Minibinder variants against a cupin domain-containing protein from Bacillaceae

Target sequence: ERGIANPSIQTLKVLAKNLDIPTFMFFLEETNTSDLVVRKNERKKMIVDNLSYELLSPDFKGNLATVIMNVPPNTTSSEKLLAHKGEEIALILEGKIKIYLSEEEYILEKGDSVKIPTNLRHKWENTFNQNAVVLFSVTPPIF

Starting binder sequence: SEVEELVERMKKVVEETPESDLSPEEFNTFFKLRRFLYFYPDMYDDEDEALEELKRLARKLGWI

A model of the two together, with the target as the first chain:
Amino acid sequence: ERGIANPSIQTLKVLAKNLDIPTFMFFLEETNTSDLVVRKNERKKMIVDNLSYELLSPDFKGNLATVIMNVPPNTTSSEKLLAHKGEEIALILEGKIKIYLSEEEYILEKGDSVKIPTNLRHKWENTFNQNAVVLFSVTPPIF
Amino acid sequence: SEVEELVERMKKVVEETPESDLSPEEFNTFFKLRRFLYFYPDMYDDEDEALEELKRLARKLGWI
Repeated sequence: ERGIANPSIQTLKVLAKNLDIPTFMFFLEETNTSDLVVRKNERKKMIVDNLSYELLSPDFKGNLATVIMNVPPNTTSSEKLLAHKGEEIALILEGKIKIYLSEEEYILEKGDSVKIPTNLRHKWENTFNQNAVVLFSVTPPIF
Repeated sequence: SEVEELVERMKKVVEETPESDLSPEEFNTFFKLRRFLYFYPDMYDDEDEALEELKRLARKLGWI
């Protein structure tokens, strides 16, 4: 099917005016903001390498995703240090966790944060006896 | 290589996937496949193992 060309904002204003419909109302009808809200019981869940993740954003579309990563005791995020294109900022919500940033390591506790620049090799490891919960946002959403 | 070509083709499929239509199990598999594609080859030392894992994930999604 040949698509209808995407009209400019000015074209939409002309169409709305000729139909006695405010342009504001026209755009409101096209935006379903309920698709932007993610309830706790509706979070998408993922399990990789004994880590569990909950996606706080609706999906992986767009430029940003926010995720909760659950890291049990004696668990590592990966065998090797890994890099990804996503620039990441993480906040420790619960427990303690070790992060390797290139050749350095840091122990982070509840309330601590870290920025992981694009393509910096890193790894998370919980060497402690309590579960760790990490909240992170990543842009682009490649992690 | 054969795996590299497949990886690039699959990235386009992933980008076009209507994620809201995936069941919870399908979404989990989709996430694993997406990670594989964006971390390849760094997660695998053996190209044959990488190809088999890629096929396994794609087959679970019904893409092959």

All structures and binding outcomes described here were computed, and none was measured.

Variant 1. When F27→L/F31→E/R34→I was introduced into the starting design, the first incumbent, predicted binding was greatly weakened. These residues lay on the binder's second helix. F27 had packed against target K44, M46 and F60, and F31 against target M46, V48, Y53, F60 and F143. R34 had rested on target F60 and hydrogen-bonded to the P141 backbone. The variant could not be placed reliably on the target. A carboxylate at 31 probably suited that hydrophobic surface poorly, though no mutation was tested alone.

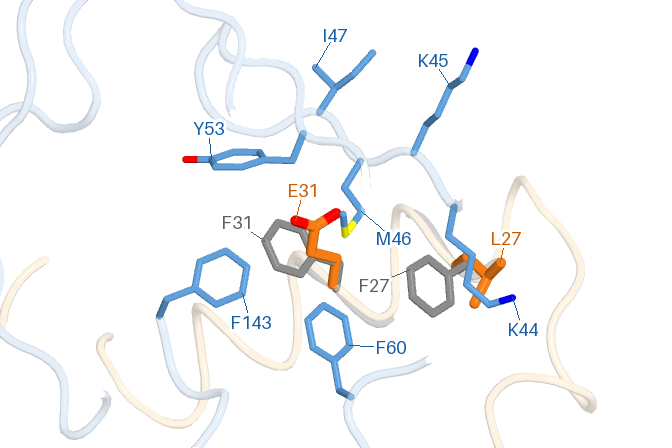
F31→E and F27→L are overlaid on the earlier pose near target K44, M46, Y53, F60 and F143, with old side chains gray, new ones orange and target residues blue. The close-ups each come from a single predicted structure, whose polar contacts are dashed; the text counts only contacts that most of the models share.

Variant 2. In simulations of the complex, D21→A/F36→V/F39→N was predicted to bind more favorably than the incumbent and replaced it. Positions 21 and 36 made no lasting target contact before or after. On helix 2, F39 had lain against target L82, H84 and F143, whereas the smaller N39 kept only L82. The binder shifted, bringing N28 against target M46, K32 against V48 and D42 against L82. Removing bulk may have let the helix settle better, but the gain belonged to the whole set.

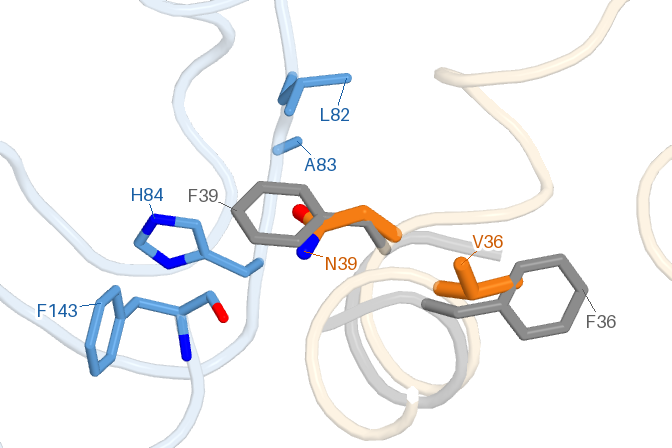
F39→N and F36→V are shown with target L82, A83, H84 and F143, the old binder overlaid on the new pose.

Variant 3. With M10→L/P18→N/P41→E, recognition of the target was predicted to improve, and these mutations were also carried forward. The positions, in helix 1, the following loop and helix 2 respectively, had no persistent target contact in either design. The pose moved again, and binder E19, N28 and N39 lost their packing on target K61, M46 and L82, respectively. The contacts did not explain the gain. Replacing prolines may have changed the backbone's preferred shape.

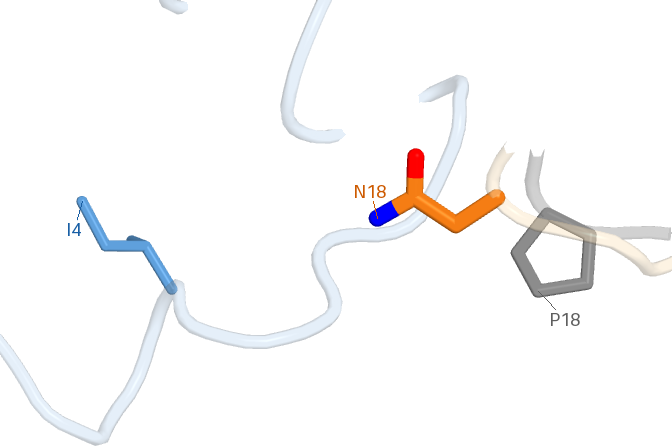
P18→N is shown with target I4.

Variant 4. For V13→I/S20→D/D48→E, predicted affinity stayed about level with the incumbent, which was retained. Binder positions 13 and 48, in helices 1 and 3, remained off the interface. Loop residue S20 had only grazed target K44, while D20 formed a salt bridge with it. Exposed charge pairs often gain little over their interactions with water, which could explain the lack of a net benefit.

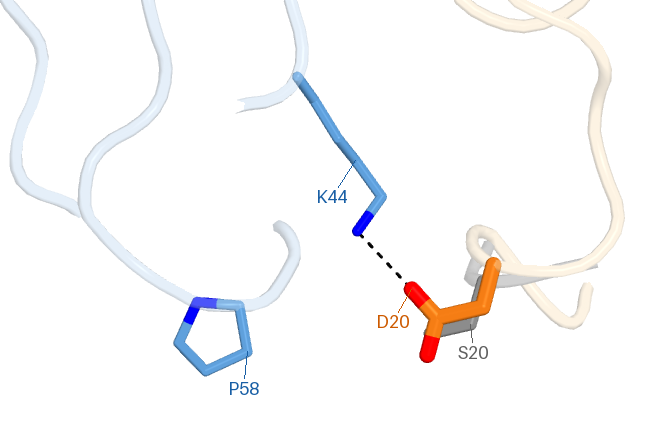
S20→D is shown with target K44 and P58.

Variant 5. When R35→Q/N39→R/D42→N was introduced into helix 2, modelled binding was weakened. Position 35 touched the target only lightly with either side chain. In the incumbent, N39 hydrogen-bonded to the backbone of target F143, but R39 lost that bond and merely brushed L82, A83, H84 and F143. N42 kept D42's hydrogen bond to the target A83 backbone but not its packing on L82 and A83. A looser fit against this target loop was a plausible cause.

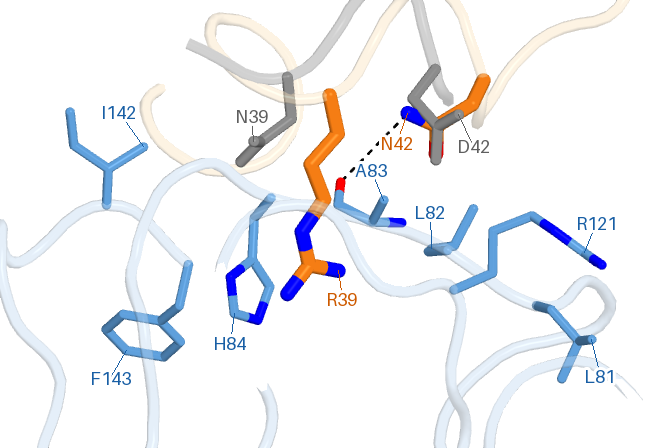
D42→N and N39→R are shown with target L82, A83, H84 and F143.

Variant 6. In simulations, E15→L/S20→G/R34→E was predicted to bind far less favorably than the incumbent. Position 15, in helix 1, kept its hydrogen bond to target K61, which used the binder's backbone, and position 20 still skimmed target K44. The clear change was at 34, where glutamate lost the bond to the target P141 backbone and scarcely reached F60. Arginine can donate a hydrogen bond to a backbone carbonyl and a carboxylate cannot, making R34→E the leading suspect.

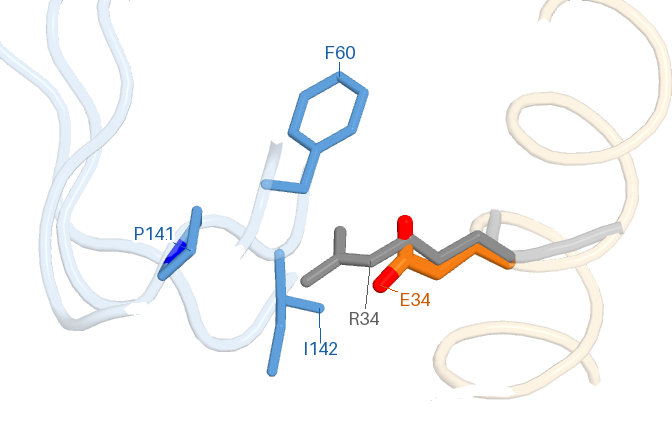
R34→E is shown with target F60, P141 and I142.

Variant 7. With E15→Q/N28→F/N39→W, recognition was expected to deteriorate sharply. Q15 preserved the backbone bond to target K61. On helix 2, F28 packed on target M46 and I47 but gave up N28's hydrogen bond to the I47 backbone. W39 covered target L82, A83, H84 and F143 and kept the F143 bond. Elsewhere, binder F31 lost target Y53, K32 lost V48, and D42 lost its A83 bond. The larger rings seemed to gain local contact by unseating the rest of the helix.

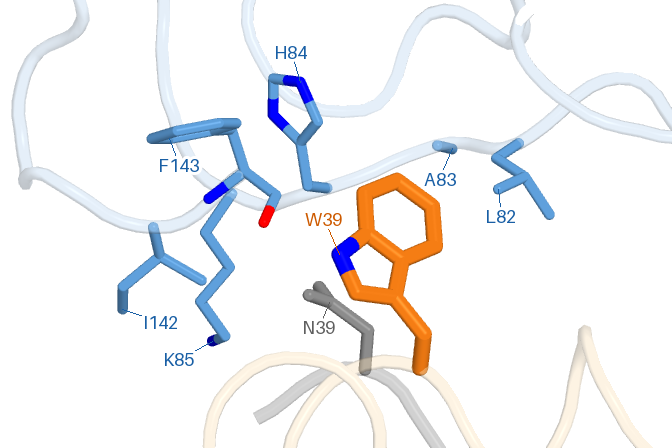
N39→W is shown with target L82, A83, H84 and F143.

Variant 8. For S20→K/N28→Q/F30→M, computed affinity fell relative to the incumbent. K20 reached target D35 and formed a salt bridge with target D59, while M30 lost F30's slight touch on target F60. Q28 retained the I47 backbone bond and added packing on target M46 and I47. Binder V14 and E19 gained contacts with target K61, but F31 again lost Y53 and K32 again lost V48. The repeat suggested that a larger residue at 28 displaced its neighbors on the helix.

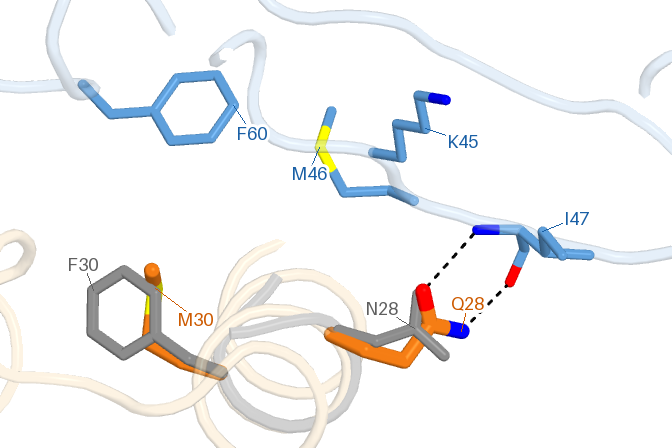
N28→Q and F30→M are shown with target K45, M46, I47 and F60.

Variant 9. When E19→Q/R34→I/Y38→F was introduced, predicted binding was much weaker. Loop residue Q19 removed a negative charge near target D59 while keeping E19's packing on D59 and F60 and its bond to the F60 backbone. F38 packed on target I142 as Y38 had. I34 still lay against target F60 but had no side-chain donor for the P141 backbone, and binder N39 lost its F143 bond too. Hydrophobic contact at 34 apparently could not replace arginine's polar reach, although the other mutations may have contributed.

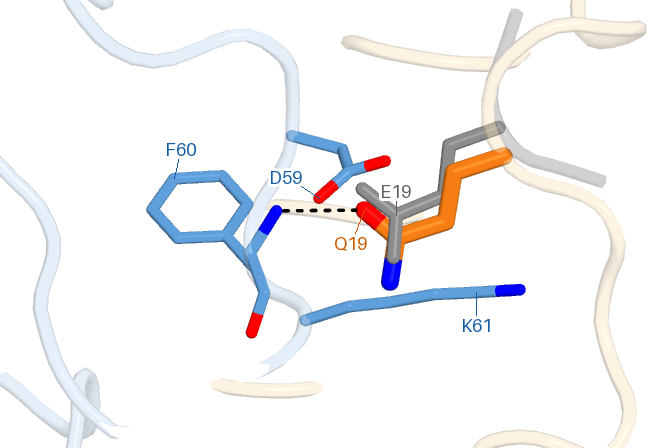
E19→Q is shown with target D59, F60 and K61.

Variant 10. In simulations, F27→Q/N39→A/D42→W was computed to bind far less favorably than the incumbent, and no dependable pose emerged. The mutations removed the ring lying on target K44, M46 and F60, the amide at the F143 backbone, and the aspartate beside L82 and A83. Disturbing both ends of helix 2's binding face was probably too much, but the individual costs could not be separated.

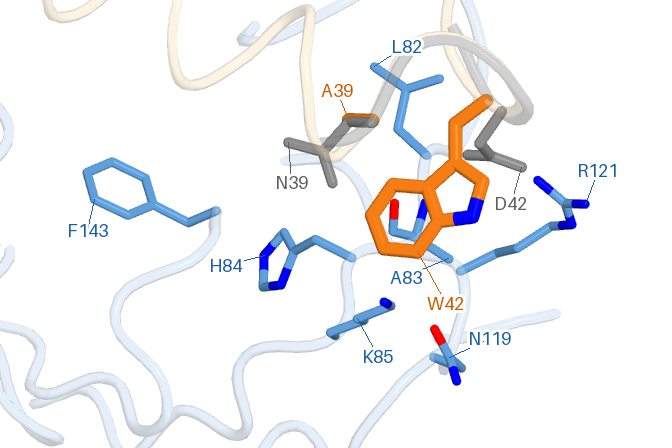
D42→W and N39→A are overlaid on the earlier pose near target L82, A83, H84 and F143.

Variant 11. With V13→I/S23→T/K32→I, recognition was predicted to continue essentially unaltered, so the incumbent stayed. Position 13 and loop position 23 made no sustained target contact. On helix 2, I32 packed against target V48 just as K32 had. Lysine's aliphatic stem and isoleucine both offer a nonpolar surface, so the charge at 32 appeared dispensable.

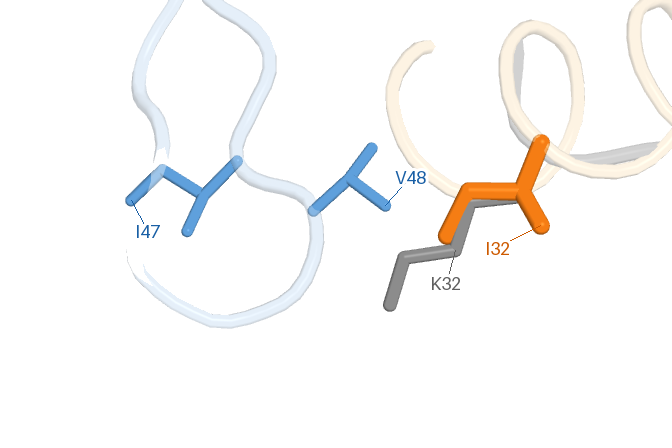
K32→I is shown with target I47 and V48.

Variant 12. For R35→E/Y38→W/N39→S, predicted affinity fell steeply. E35, like R35, only grazed target V48 and F143, and W38 maintained the packing on target I142. S39 lost the F143 backbone bond and made only glancing contact with target A83, while binder E19 regained packing on target K61. Serine was probably too short to stand in for asparagine, though the charge reversal at 35 or the bulk at 38 could also have mattered.

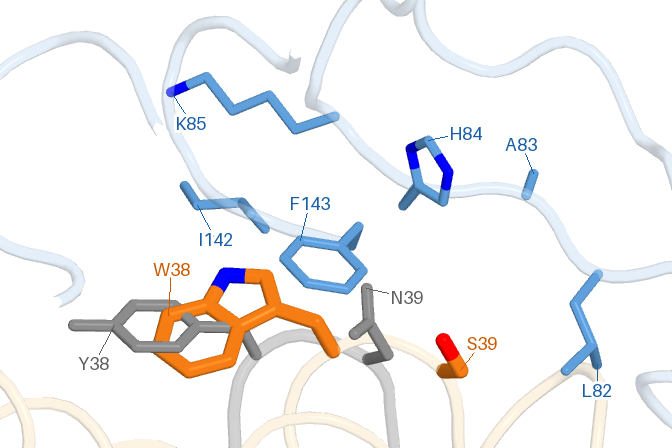
N39→S and Y38→W are shown with target A83, H84, I142 and F143.

Variant 13. When V3→L/N18→P/N39→H was introduced, modelled binding was weakened. Positions 3, in helix 1, and 18 stayed clear of the target. H39 hydrogen-bonded to the backbones of target A83 and F143 and packed on H84 and F143, and binder E19 again met target K61. However, binder D42 lost its own bond to A83, so histidine may have competed with it. The restored proline at 18, which undid part of variant 3, was another possible cause.

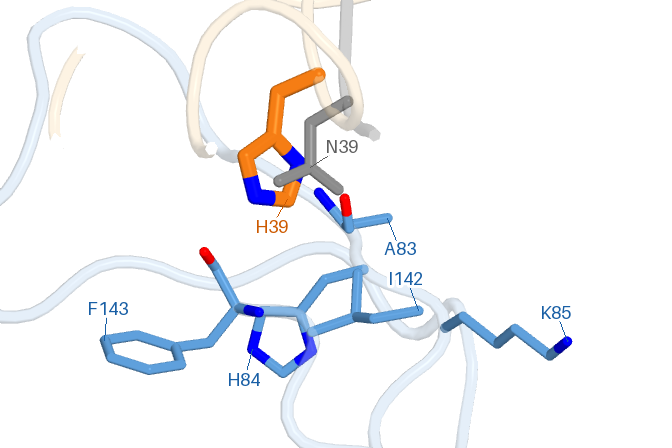
N39→H is shown with target A83, H84 and F143.

Variant 14. In simulations, E19→K/R34→N/D42→Q was predicted to bind much less favorably than the incumbent and found no trustworthy placement. Lysine at 19 might have complemented target D59, but it replaced a residue already fitted against D59 and F60. The side chains that had met the target backbone at P141 and A83 changed too. Asparagine likely lacked the reach of R34, so this variant said little about position 19 alone.

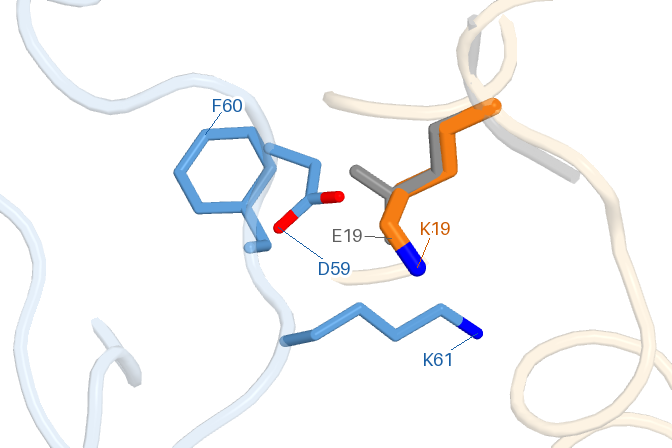
E19→K is overlaid on the earlier pose near target D59, F60 and K61.

Variant 15. With E16→N/E19→R/F30→M, recognition was expected to deteriorate greatly, and the binding pose was again uncertain. E16, in helix 1, had only brushed target K61, and F30 had only brushed target F60. Since F30→M had been compatible with a defined pose in variant 8, suspicion fell mainly on E19→R. The incumbent's fit at 19 may have mattered more than its like charge with target D59.

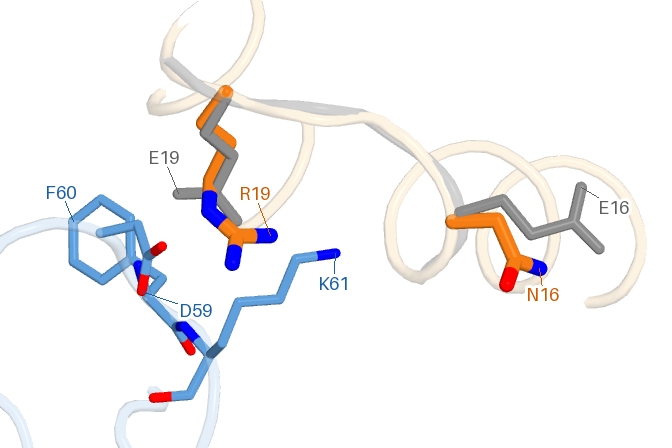
E19→R and E16→N are overlaid on the earlier pose near target D59, F60 and K61.

Variant 16. For T17→E/F27→T/D42→W, computed affinity fell relative to the incumbent. Loop position 17 kept its backbone bond to target K61. T27 still packed on target K44 and M46 but no longer reached F60. W42 lay against target A83 and R121, losing the L82 contact and the A83 backbone bond. A pose survived with both positions changed, but a smaller side chain at 27 and a bulkier one at 42 each appeared to fit less well.

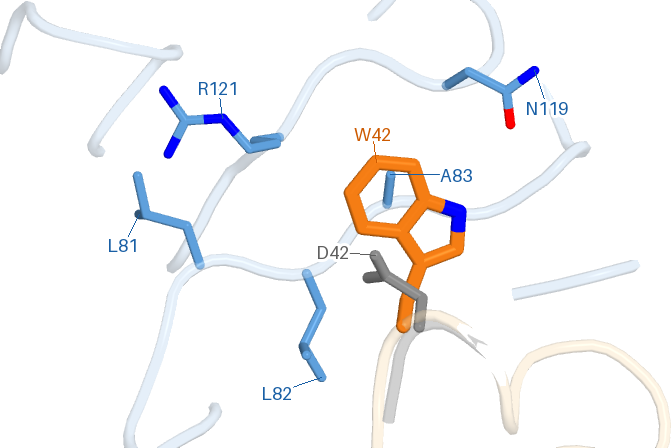
D42→W is shown with target L82, A83 and R121.

The best design overall was variant 3, which combined M10→L/P18→N/D21→A/F36→V/F39→N/P41→E. It had a confidently modelled interface and was predicted to bind far better than the starting design.

Final binder sequence: SEVEELVERLKKVVEETNESALSPEEFNTFFKLRRVLYNYEDMYDDEDEALEELKRLARKLGWI

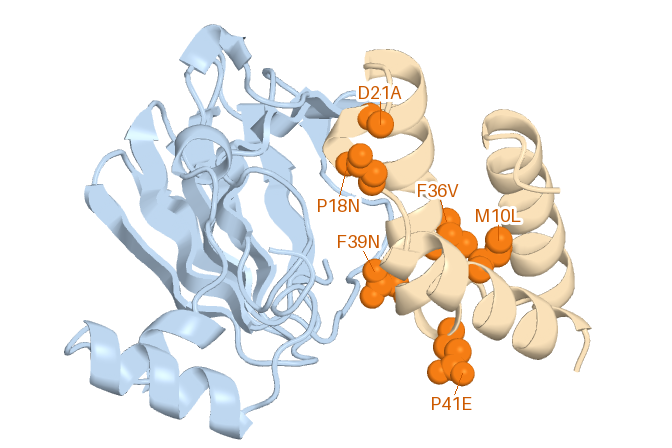
The final complex is shown with the target pale blue, the binder pale orange and the side chains that differ from the start as orange spheres.

The predictions favored a binder helix with an aromatic center and well-fitted polar side chains around it, although mutations always came in groups and each assignment was an inference. Binder F27 and F31 covered the surface formed by target M46, V48, Y53, F60 and F143, with Y38 on target I142. Position 32 accepted lysine or isoleucine against target V48. A long hydrogen-bond donor was preferred at 34, where arginine reached the target P141 backbone, and every variant replacing it fared far worse. Compact polar residues suited the other backbone sites: N28 at target I47, N39 at F143 and D42 at A83. Outside that helix, the predictions favored keeping E19 against target D59 and F60, and the best design retained the backbone bonds from 15 and 17 to target K61 and the salt bridge from D45 to target K80.

The changes to avoid were smaller or polar replacements for F27 and F31, added bulk at 28, 39 or 42, a very short residue at 39, and positive charge at 19. New peripheral salt bridges brought no evident predicted benefit, and extra local contacts were poor guides when neighboring residues lost theirs.